Binding a DUF3081 domain-containing protein with an antibody Fv

How can one binder satisfy a surface that sets greasy side chains beside charged and polar ones? That is the problem posed by this site on a DUF3081 domain-containing protein from Alteromonadales, where a helix, strands and an acidic loop meet. All structures and outcomes here are computed, and none has been checked by experiment.

Target sequence: MKNEIDIHRALKVFNKVTQYGEKRALEDGHHGHDYWLCGISAQTDHDGYTITLADAQVSLTVFFHNKYQFDYPTNDALDNFLRRFSDVENYQAA

Starting Fv: VH: EVQLVESGAEVKKPGSSVKVSCKASGDTFRNFIISWVRQAPGQGLEWMGGILLIRDTTNYAQKFQGRVTITADESTSTAYMELSSLRSEDTAVYYCARVPTLLHYGLPDDSSIDVWGQGTTVTVSS VL: QSALTQPASVSGSLGQSVTISCTGSSSFIAQSIYFSWYQQHPGKAPNLMIYDNNRASGVSNRFSGSKSGNTASLTISGLQAEDEADYYCSSHVRGGILVFGGGTKLTVL

This is the structural model for those sequences.
């Protein structure tokens, strides 16, 4: 399975989405916001000790001490997420 | 180099309020917790509360709940701490500090992972 | 009355090692995400030395942090005169809460 990820890579993507991404209201009508860039959303829990990167089908949650969890319905969904992940890495602010 | 610059010293009367500012050099407050920590003369460090800008969440130490208000303005990279109903026991140095979140803990070669302001002396006297 | 207990003072001779302890109850330690150590010289702001098991940028490798059971420890080897300062442990707790120990004055003999 291709669900292994470099935590440093994930954190750099999170940083890029929150720095350059569009701030938007959460889609399910809950209070709060996320940031969106290249099809990847980014948000944290209330204290910033857990972060989440997601698209429509896949979520990647990162915790302290090198722990993470993917939630995805299919390998194709995961592949699409990883492509969007790379799109964020290649994003150039113009 | 990242710096936190606090507003100048204050002399206040009992019963009044003080509002201390903390301006970050650079433009990225968003992913840090900005905490306020005070130190009375000859005493230890005491956490008062903090704000996480990316979630717009605040938390206060129980001792200060109801007297402290912490806010921030991302557009100016400035945090504020207001302490009301001042007493002589509130005489202290008030520090702001950037406290790392998961992001900064996980990317450890950032030389600005923990930054403290120079401190603001607040003296409460009649 | 801090949830974290430090000795009020420790001392060591030039060139020796010293260890400063920071102890909490098991229930408090279970709430802690990680521990930090700060050095404070008179009249100055605290300076981060250790966060979890990591040295902050620019901190000498003479400083190391560890944790065993309910005790976090700061060890300073090869003591130098400039190490004479106050040292605070701090716990990072859910909600972004910082809890400081009472501080330890290190005297270098």
């Amino acid at each position: 399975m291709k669900n292994e990820i470099d935590i440093h890579r994930a954190l750099k993507v999170f940083n890029k989405v929150t720095q350059y991404g569009e701030k938007r209201a959460l889609e399910d009508g809950h209070h709060g916001h996320d940031y969106w860039l290249c099809g990847i959303s980014a948000q944290t829990d209330h204290d910033g000790y857990t972060i989440t990167l997601a698209d429509a089908q896949v979520s990647l949650t990162v915790f302290f001490h090198n722990k993470y969890q993917f939630d995805y319905p299919t390998n194709d969904a995961l592949d699409n997420f990883l492509r969007r992940f790379s799109d964020v890495e290649n994003y150039q602010a113009a | 180099e990242v710096q936190l610059v606090e507003s100048g010293a204050e002399v206040k009367k009992p019963g009044s309020s003080v509002k201390v500012s903390c301006k970050a050099s650079g433009d990225t407050f968003r992913n840090f917790i900005i905490s306020w920590v005070r130190q009375a003369p000859g005493q230890g460090l005491e956490w008062m509360g903090g704000i996480l800008l990316i979630r717009d969440t605040t938390n206060y130490a129980q001792k200060f709940q109801g007297r402290v208000t912490i806010t921030a303005d991302e557009s100016t990279s400035t945090a504020y701490m207001e302490l009301s109903s001042l007493r002589s026991e509130d005489t202290a140095v008030y520090y702001c500090a950037r406290v790392p979140t998961l992001l900064h803990y996980g990317l450890p070669d950032d030389s600005s992972i923990d930054v403290w302001g120079q401190g603001t002396t607040v003296t409460v006297s009649s | 009355q801090s949830a974290l207990t430090q000795p009020a003072s420790v001392s060591g001779s030039l060139g020796q090692s010293v260890t400063i302890s920071c102890t909490g109850s098991s229930s408090f330690i279970a709430q802690s995400i990680y521990f930090s150590w700060y050095q404070q010289h008179p009249g100055k702001a605290p300076n981060l030395m250790i966060y979890d098991n990591n040295r902050a940028s620019g901190v000498s490798n003479r400083f190391s942090g560890s944790k065993s059971g309910n005790t976090a420890s700061l060890t300073i080897s090869g003591l130098q005169a400039e190490d004479e300062a106050d040292y605070y442990c701090s716990s990072h707790v859910r909600g972004g809460i910082l809890v400081f120990g009472g501080g330890t004055k290190l005297t270098v003999l």

Binder residues are marked HC (heavy chain) or LC (light chain), and unmarked residues are the target's. Numbering is sequential along each chain. Each mutant is compared with the working design, the best so far.

Problem: Would LC Ile33Trp be a gain or a loss for binding?

Solution: A predicted loss. This CDR-L1 isoleucine rests against Tyr49 and Phe64, whereas tryptophan finds no lasting contact, and HC Asn31 loses its hydrogen bond to Thr18. The indole is probably too bulky for this aromatic patch.

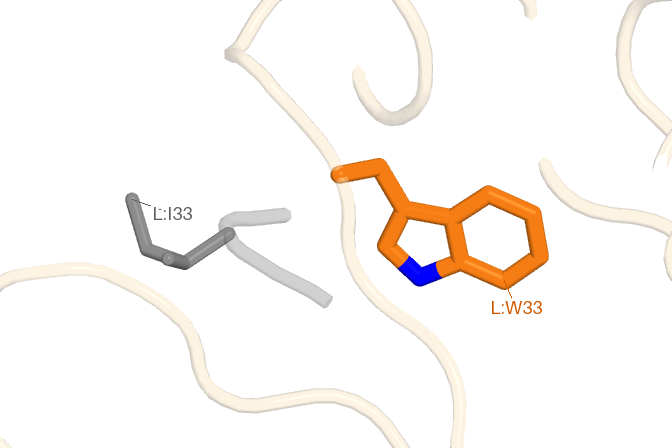
LC Ile33Trp, with the old binder laid onto the new pose, shows the old side chain in gray and the new in orange; target residues, blue elsewhere, are too distant to draw. Only one of the repeated predictions is pictured each time, with dashes for its possible hydrogen bonds; some don't hold up in repeat predictions, and the text doesn't count them.

Problem: Should LC Arg94Asn and LC Gly96Lys go into affinity maturation?

Solution: No; they are predicted to undermine binding severely. In CDR-L3, the arginine forms salt bridges with Asp45 and Asp47 and leans on Tyr49, while the glycine only grazes that loop. The mutant cannot be placed reliably, so its contacts are unknown, but a nearby lysine apparently cannot stand in for the arginine.

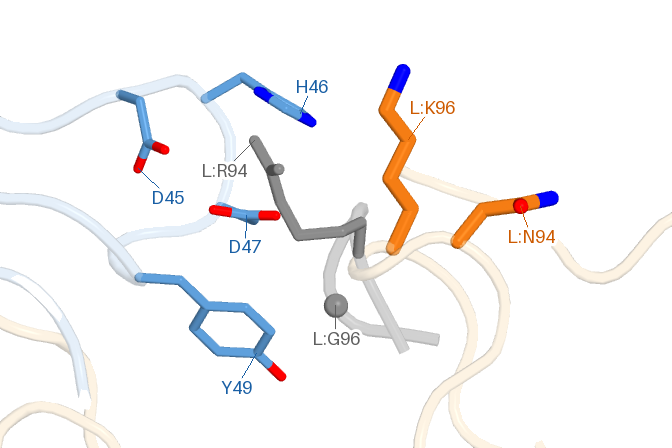
LC Arg94Asn and LC Gly96Lys are laid onto the earlier pose beside Asp45, His46, Asp47 and Tyr49.

Problem: Do LC Ser32Ala and LC Val93Thr make the Fv bind better?

Solution: No, predicted binding stays about the same. LC position 32 has no stable contact either way, and threonine, similar in shape to valine, merely brushes Asp47 as well as Tyr49.

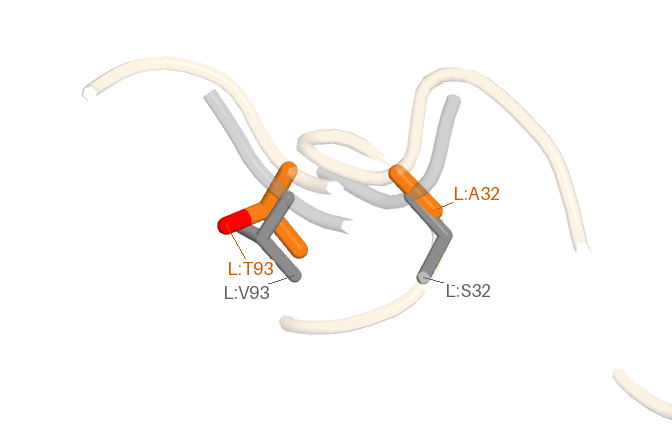
LC Ser32Ala and LC Val93Thr appear with no target residue in range.

Problem: Would HC Leu103Ala be a gain or a loss?

Solution: A predicted gain, and it enters the working design. The CDR-H3 leucine lies against Leu11, Phe14 and Asn15 on the helix. Alanine gives up that packing and hydrogen-bonds to Asn15 through its backbone, while HC Ile54 leaves Phe14. A smaller side chain may let the main chain approach the helix more comfortably.

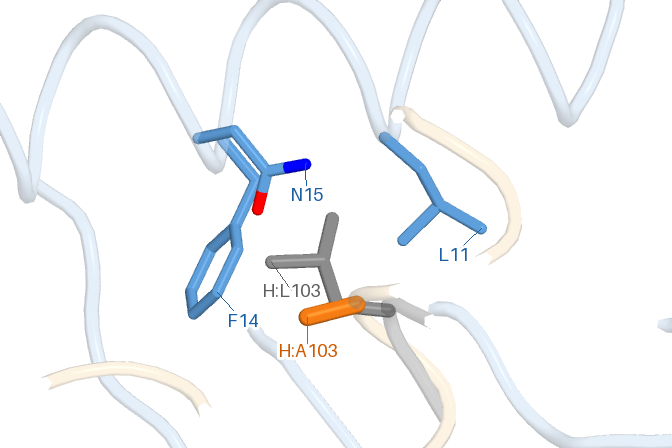
HC Leu103Ala is shown with Leu11, Phe14 and Asn15.

Problem: Should HC Tyr105Asp and LC His92Pro be taken forward?

Solution: They are optional, with predicted binding unaffected, and are left out. Aspartate keeps the backbone hydrogen bond to His8 but loses the tyrosine's packing against Leu11 and Phe64, while proline settles against Tyr49. These and other shifts may cancel.

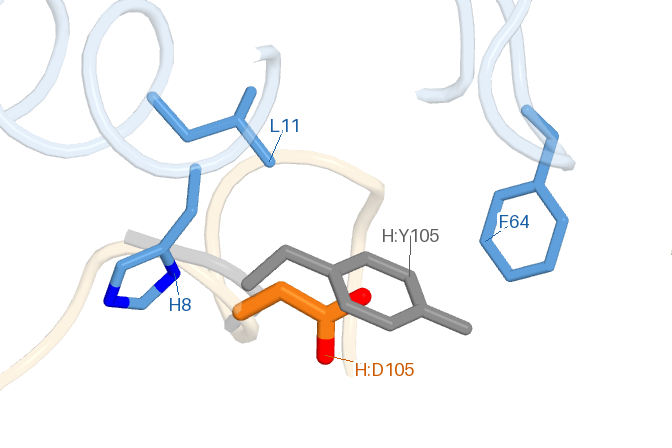
HC Tyr105Asp is shown with His8, Leu11 and Phe64.

Problem: Does LC Gly96Leu improve binding?

Solution: No, modelled binding is about the same. Leucine reaches Asp47, which glycine only skims, but HC Ile54 loses its backbone hydrogen bond to His33. A hydrocarbon beside a carboxylate probably offers little.

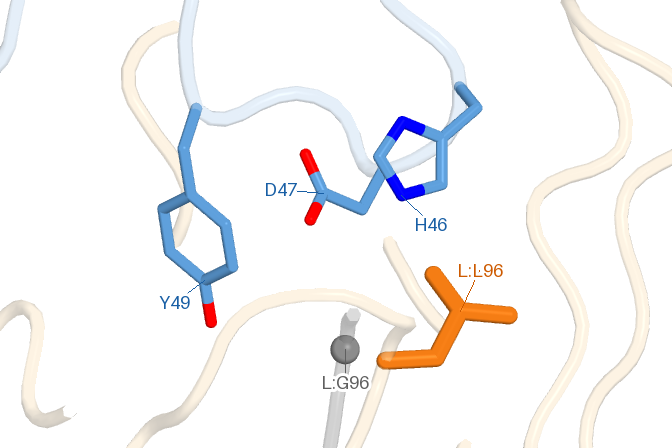
LC Gly96Leu is shown with His46, Asp47 and Tyr49.

Problem: Would HC Leu52Phe with HC Thr57Tyr be a gain or a loss?

Solution: Neither, by prediction. In CDR-H2, phenylalanine extends the leucine's contact with Asp47 to Thr44, His46 and Gly48. Tyrosine stays against His46 but lacks the threonine's hydrogen bond to its backbone, so wider packing may just offset a lost polar bond.

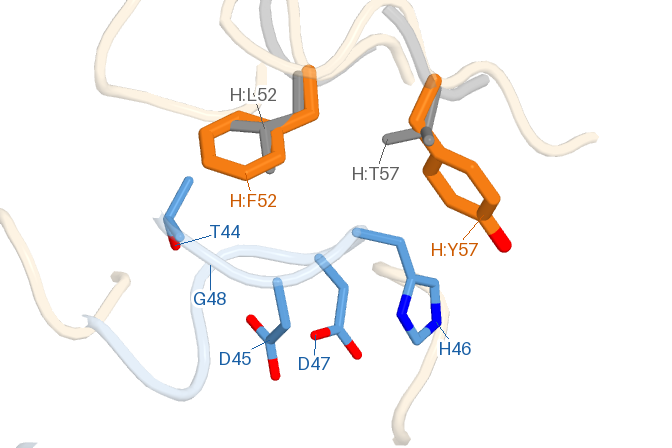
HC Leu52Phe and HC Thr57Tyr are shown with Thr44 through Gly48.

Problem: Should HC Arg30Lys and LC Gly96Ala go into affinity maturation?

Solution: Yes; they are predicted to boost binding, and both join the working design. The CDR-H1 lysine keeps the hydrogen bond to the Thr18 backbone and the packing against Tyr35, trading a hydrogen bond to Tyr35 for packing against Thr18. HC Glu74 gains a salt bridge with Lys23. Alanine, like glycine, hardly reaches the target, but neither replacement can be credited alone.

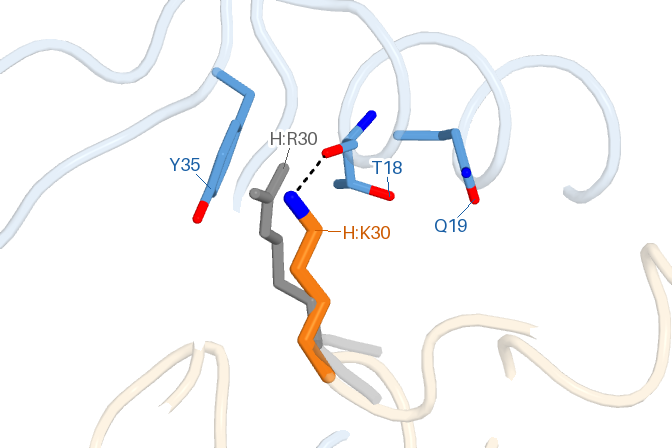
HC Arg30Lys is shown with Thr18, Gln19 and Tyr35.

Problem: Do HC Lys30Arg and HC Ala103Leu make the Fv bind better?

Solution: No, it is predicted to bind far worse. Arginine loses the packing against Thr18, leucine exchanges the Asn15 hydrogen bond for contact with Phe14, and HC Thr101 leaves Gly48. This fits the idea that bulk beside the helix displaces CDR-H3, though both reversions may contribute.

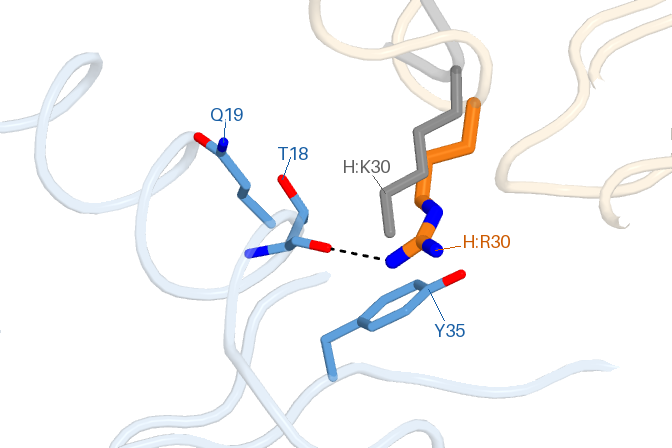
HC Lys30Arg is shown with Thr18, Gln19 and Tyr35.

Problem: Would HC Arg55Tyr with HC Ala103Leu be a gain or a loss?

Solution: A large predicted loss. Tyrosine lies along Thr44, Asp45 and His46 without the arginine's hydrogen bond to the Thr44 backbone. Leucine again forfeits the bond to Asn15, and the salt bridge to Lys23 disappears. Earlier mutants cast suspicion on the leucine, but this pair cannot divide the blame.

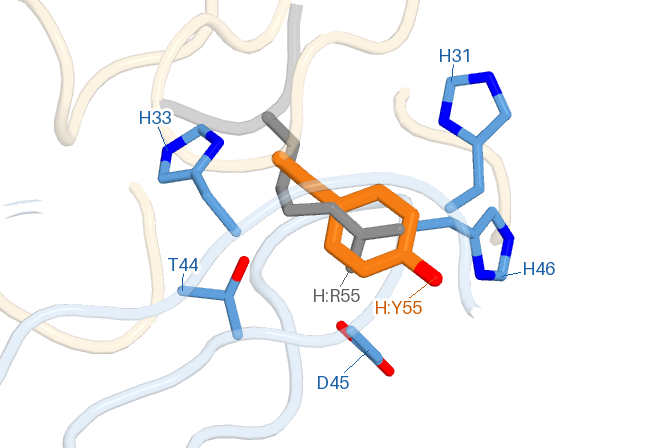
HC Arg55Tyr is shown with His31, His33, Thr44, Asp45 and His46.

Problem: Should HC Thr28Gln and LC Arg94Tyr be taken forward?

Solution: No; they are expected to weaken binding. HC position 28 only grazes Gln19 either way. Uncharged tyrosine loses the salt bridges to Asp45 and Asp47 and the contact with Tyr49, making it the likelier cause.

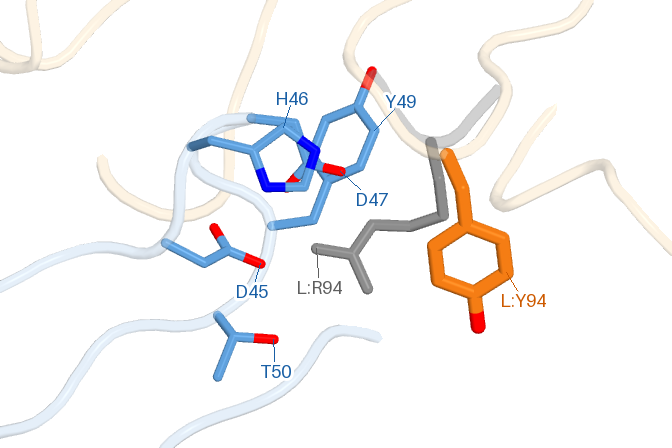
LC Arg94Tyr is shown with Asp45, His46, Asp47, Tyr49 and Thr50.

Problem: Does HC Asn31Trp improve binding?

Solution: No, predicted binding holds about level. Tryptophan preserves the asparagine's hydrogen bonds to Asn15 and Thr18 and adds packing against Asn15 and Gln19, while LC Arg94 slips off Tyr49. This part of the helix seems to tolerate bulk without rewarding it.

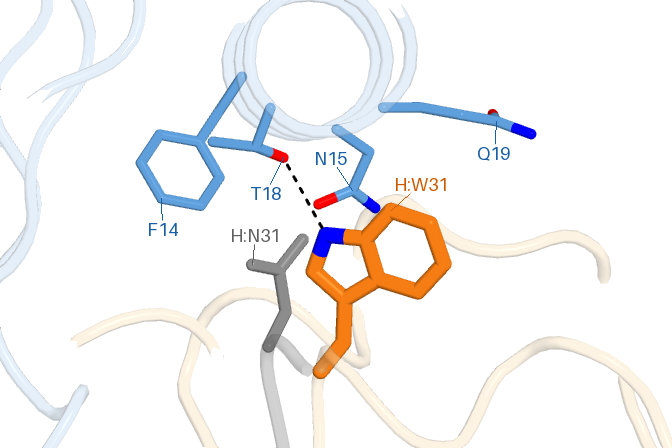
HC Asn31Trp is shown with Phe14, Asn15, Thr18 and Gln19.

Problem: Would HC Asn31Leu be a gain or a loss?

Solution: A predicted loss. Leucine touches Asn15 and Thr18, but its side chain cannot hydrogen-bond to them. Since the larger tryptophan keeps those bonds and is tolerated, hydrogen bonding appears to matter more here than size.

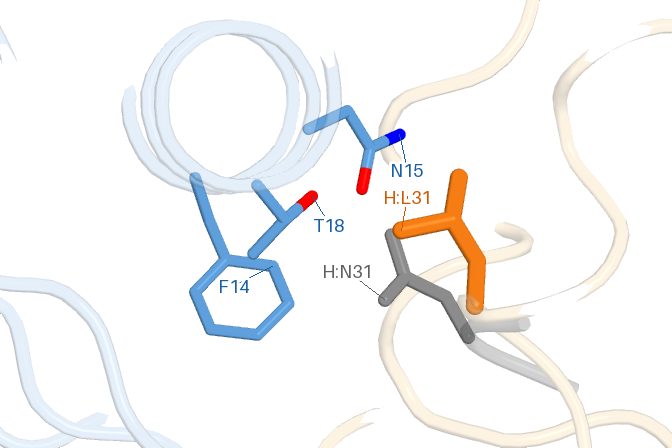
HC Asn31Leu is shown with Phe14, Asn15 and Thr18.

Problem: Should LC Arg94Tyr alone go into affinity maturation?

Solution: No; it is predicted to undermine binding by itself. The salt bridges and Tyr49 packing give way to a glancing contact with Asp47, and HC Thr101 leaves Gly48. The acidic loop appears to need a positive partner at this position.

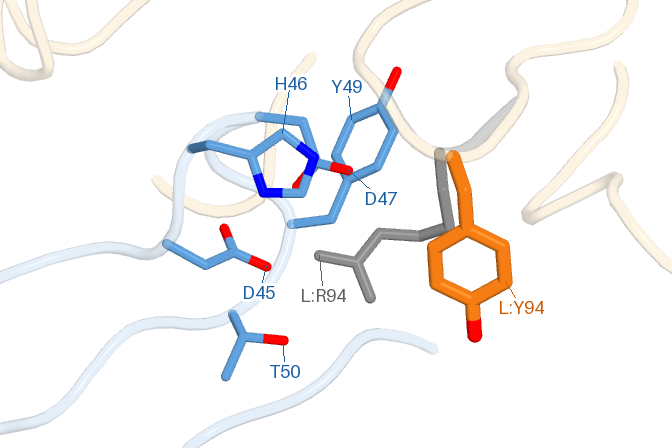
LC Arg94Tyr is shown with Asp45, His46, Asp47, Tyr49 and Thr50.

Problem: Does HC Ile33Asn make the Fv bind better?

Solution: No, computed binding is far worse. This CDR-H1 isoleucine sits against Tyr49, whereas asparagine makes no lasting contact. HC Thr101 and HC Thr57 lose their packing against Gly48 and His46, respectively, and HC Leu102 loses its backbone hydrogen bond with Gly48. The hydrophobic side chain may brace its neighbors against the target loop.

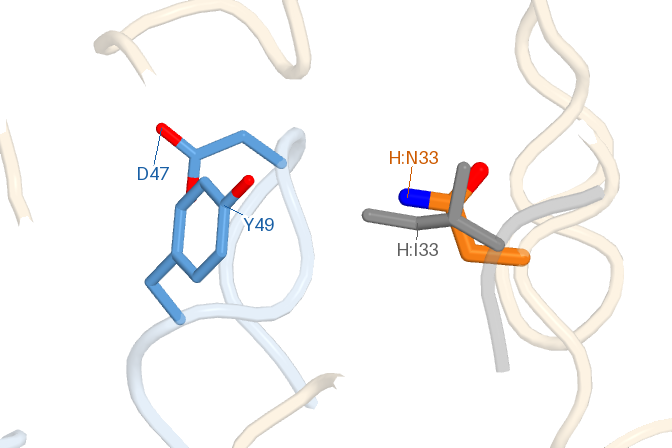
HC Ile33Asn is shown with Asp47 and Tyr49.

Problem: Would HC His104Asn with HC Pro108Asp be a gain or a loss?

Solution: A predicted gain, and both enter the working design. Neither original residue holds the target, and of the new ones only asparagine brushes Asn15, so direct contacts do not explain the result. HC Leu107 takes over from HC Tyr105 in bonding to His8 and packing against Leu11, while the Lys23 salt bridge is lost. The pair may reshape CDR-H3.

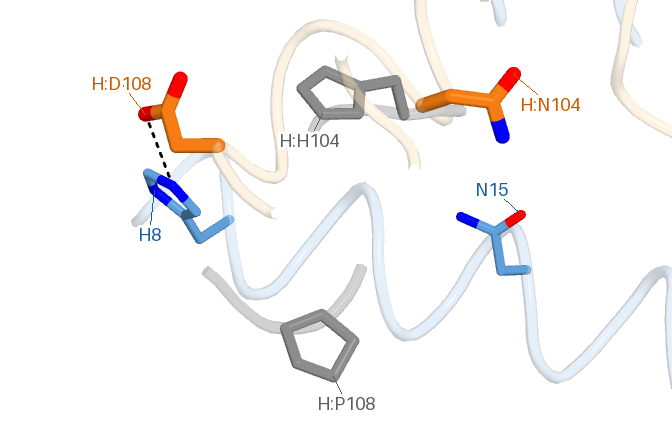
HC His104Asn and HC Pro108Asp are shown with His8 and Asn15.

Problem: Should HC Arg55Tyr and LC Ala96Leu be taken forward?

Solution: They are optional, with predicted binding about unchanged, and are left out. Here tyrosine keeps the hydrogen bond to the Thr44 backbone and meets His33 instead of Asp45 and His46. Leucine reaches Asp47, while HC Thr57 lets go of His46, so gains and losses may balance.

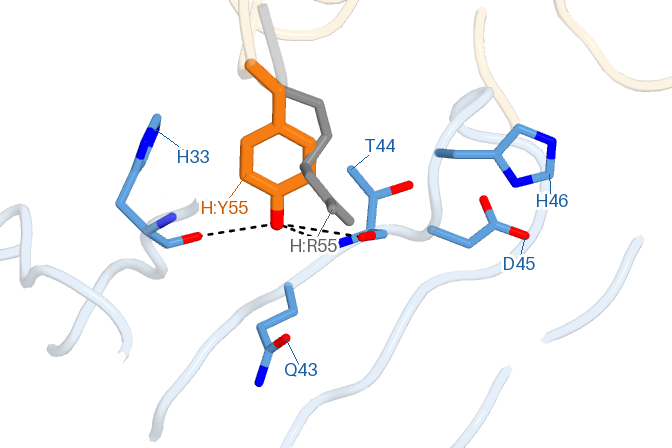
HC Arg55Tyr is shown with His33 and Gln43 through His46.

The best design overall carries HC Arg30Lys, HC Leu103Ala, HC His104Asn, HC Pro108Asp and LC Gly96Ala. It is predicted to bind far better than the starting Fv, with a confidently modelled interface.

Final Fv: VH: EVQLVESGAEVKKPGSSVKVSCKASGDTFKNFIISWVRQAPGQGLEWMGGILLIRDTTNYAQKFQGRVTITADESTSTAYMELSSLRSEDTAVYYCARVPTLANYGLDDDSSIDVWGQGTTVTVSS VL: QSALTQPASVSGSLGQSVTISCTGSSSFIAQSIYFSWYQQHPGKAPNLMIYDNNRASGVSNRFSGSKSGNTASLTISGLQAEDEADYYCSSHVRGAILVFGGGTKLTVL

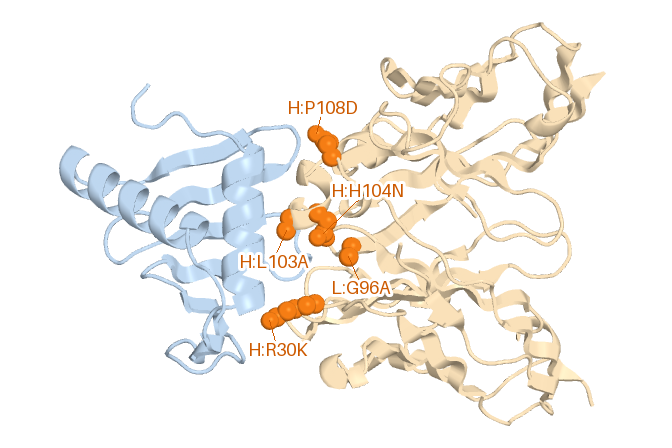
The final complex shows the target in pale blue and the binder in pale orange, with side chains that differ from the start as orange spheres.

At the target's acidic loop and neighboring aromatics, the predictions favor a positive LC Arg94 facing Asp45 and Asp47, with aliphatic HC Ile33 and LC Ile33 against Tyr49. HC Leu102, never replaced, appears to anchor the interface by bonding to the Gly48 backbone and nestling among Tyr49 to Ile51 and Val62 to Phe64.

Along the helix, they favor a small residue at HC position 103 and a hydrogen-bonding one at HC position 31. HC Lys30 with LC Ala96, and HC Asn104 with HC Asp108, are supported only as pairs. Extra bulk at HC positions 52 and 57 or LC position 96 brings no predicted benefit. The predictions argue against neutralizing LC Arg94, making HC Ile33 polar, putting tryptophan at LC position 33, or placing leucine at HC position 31 or 103.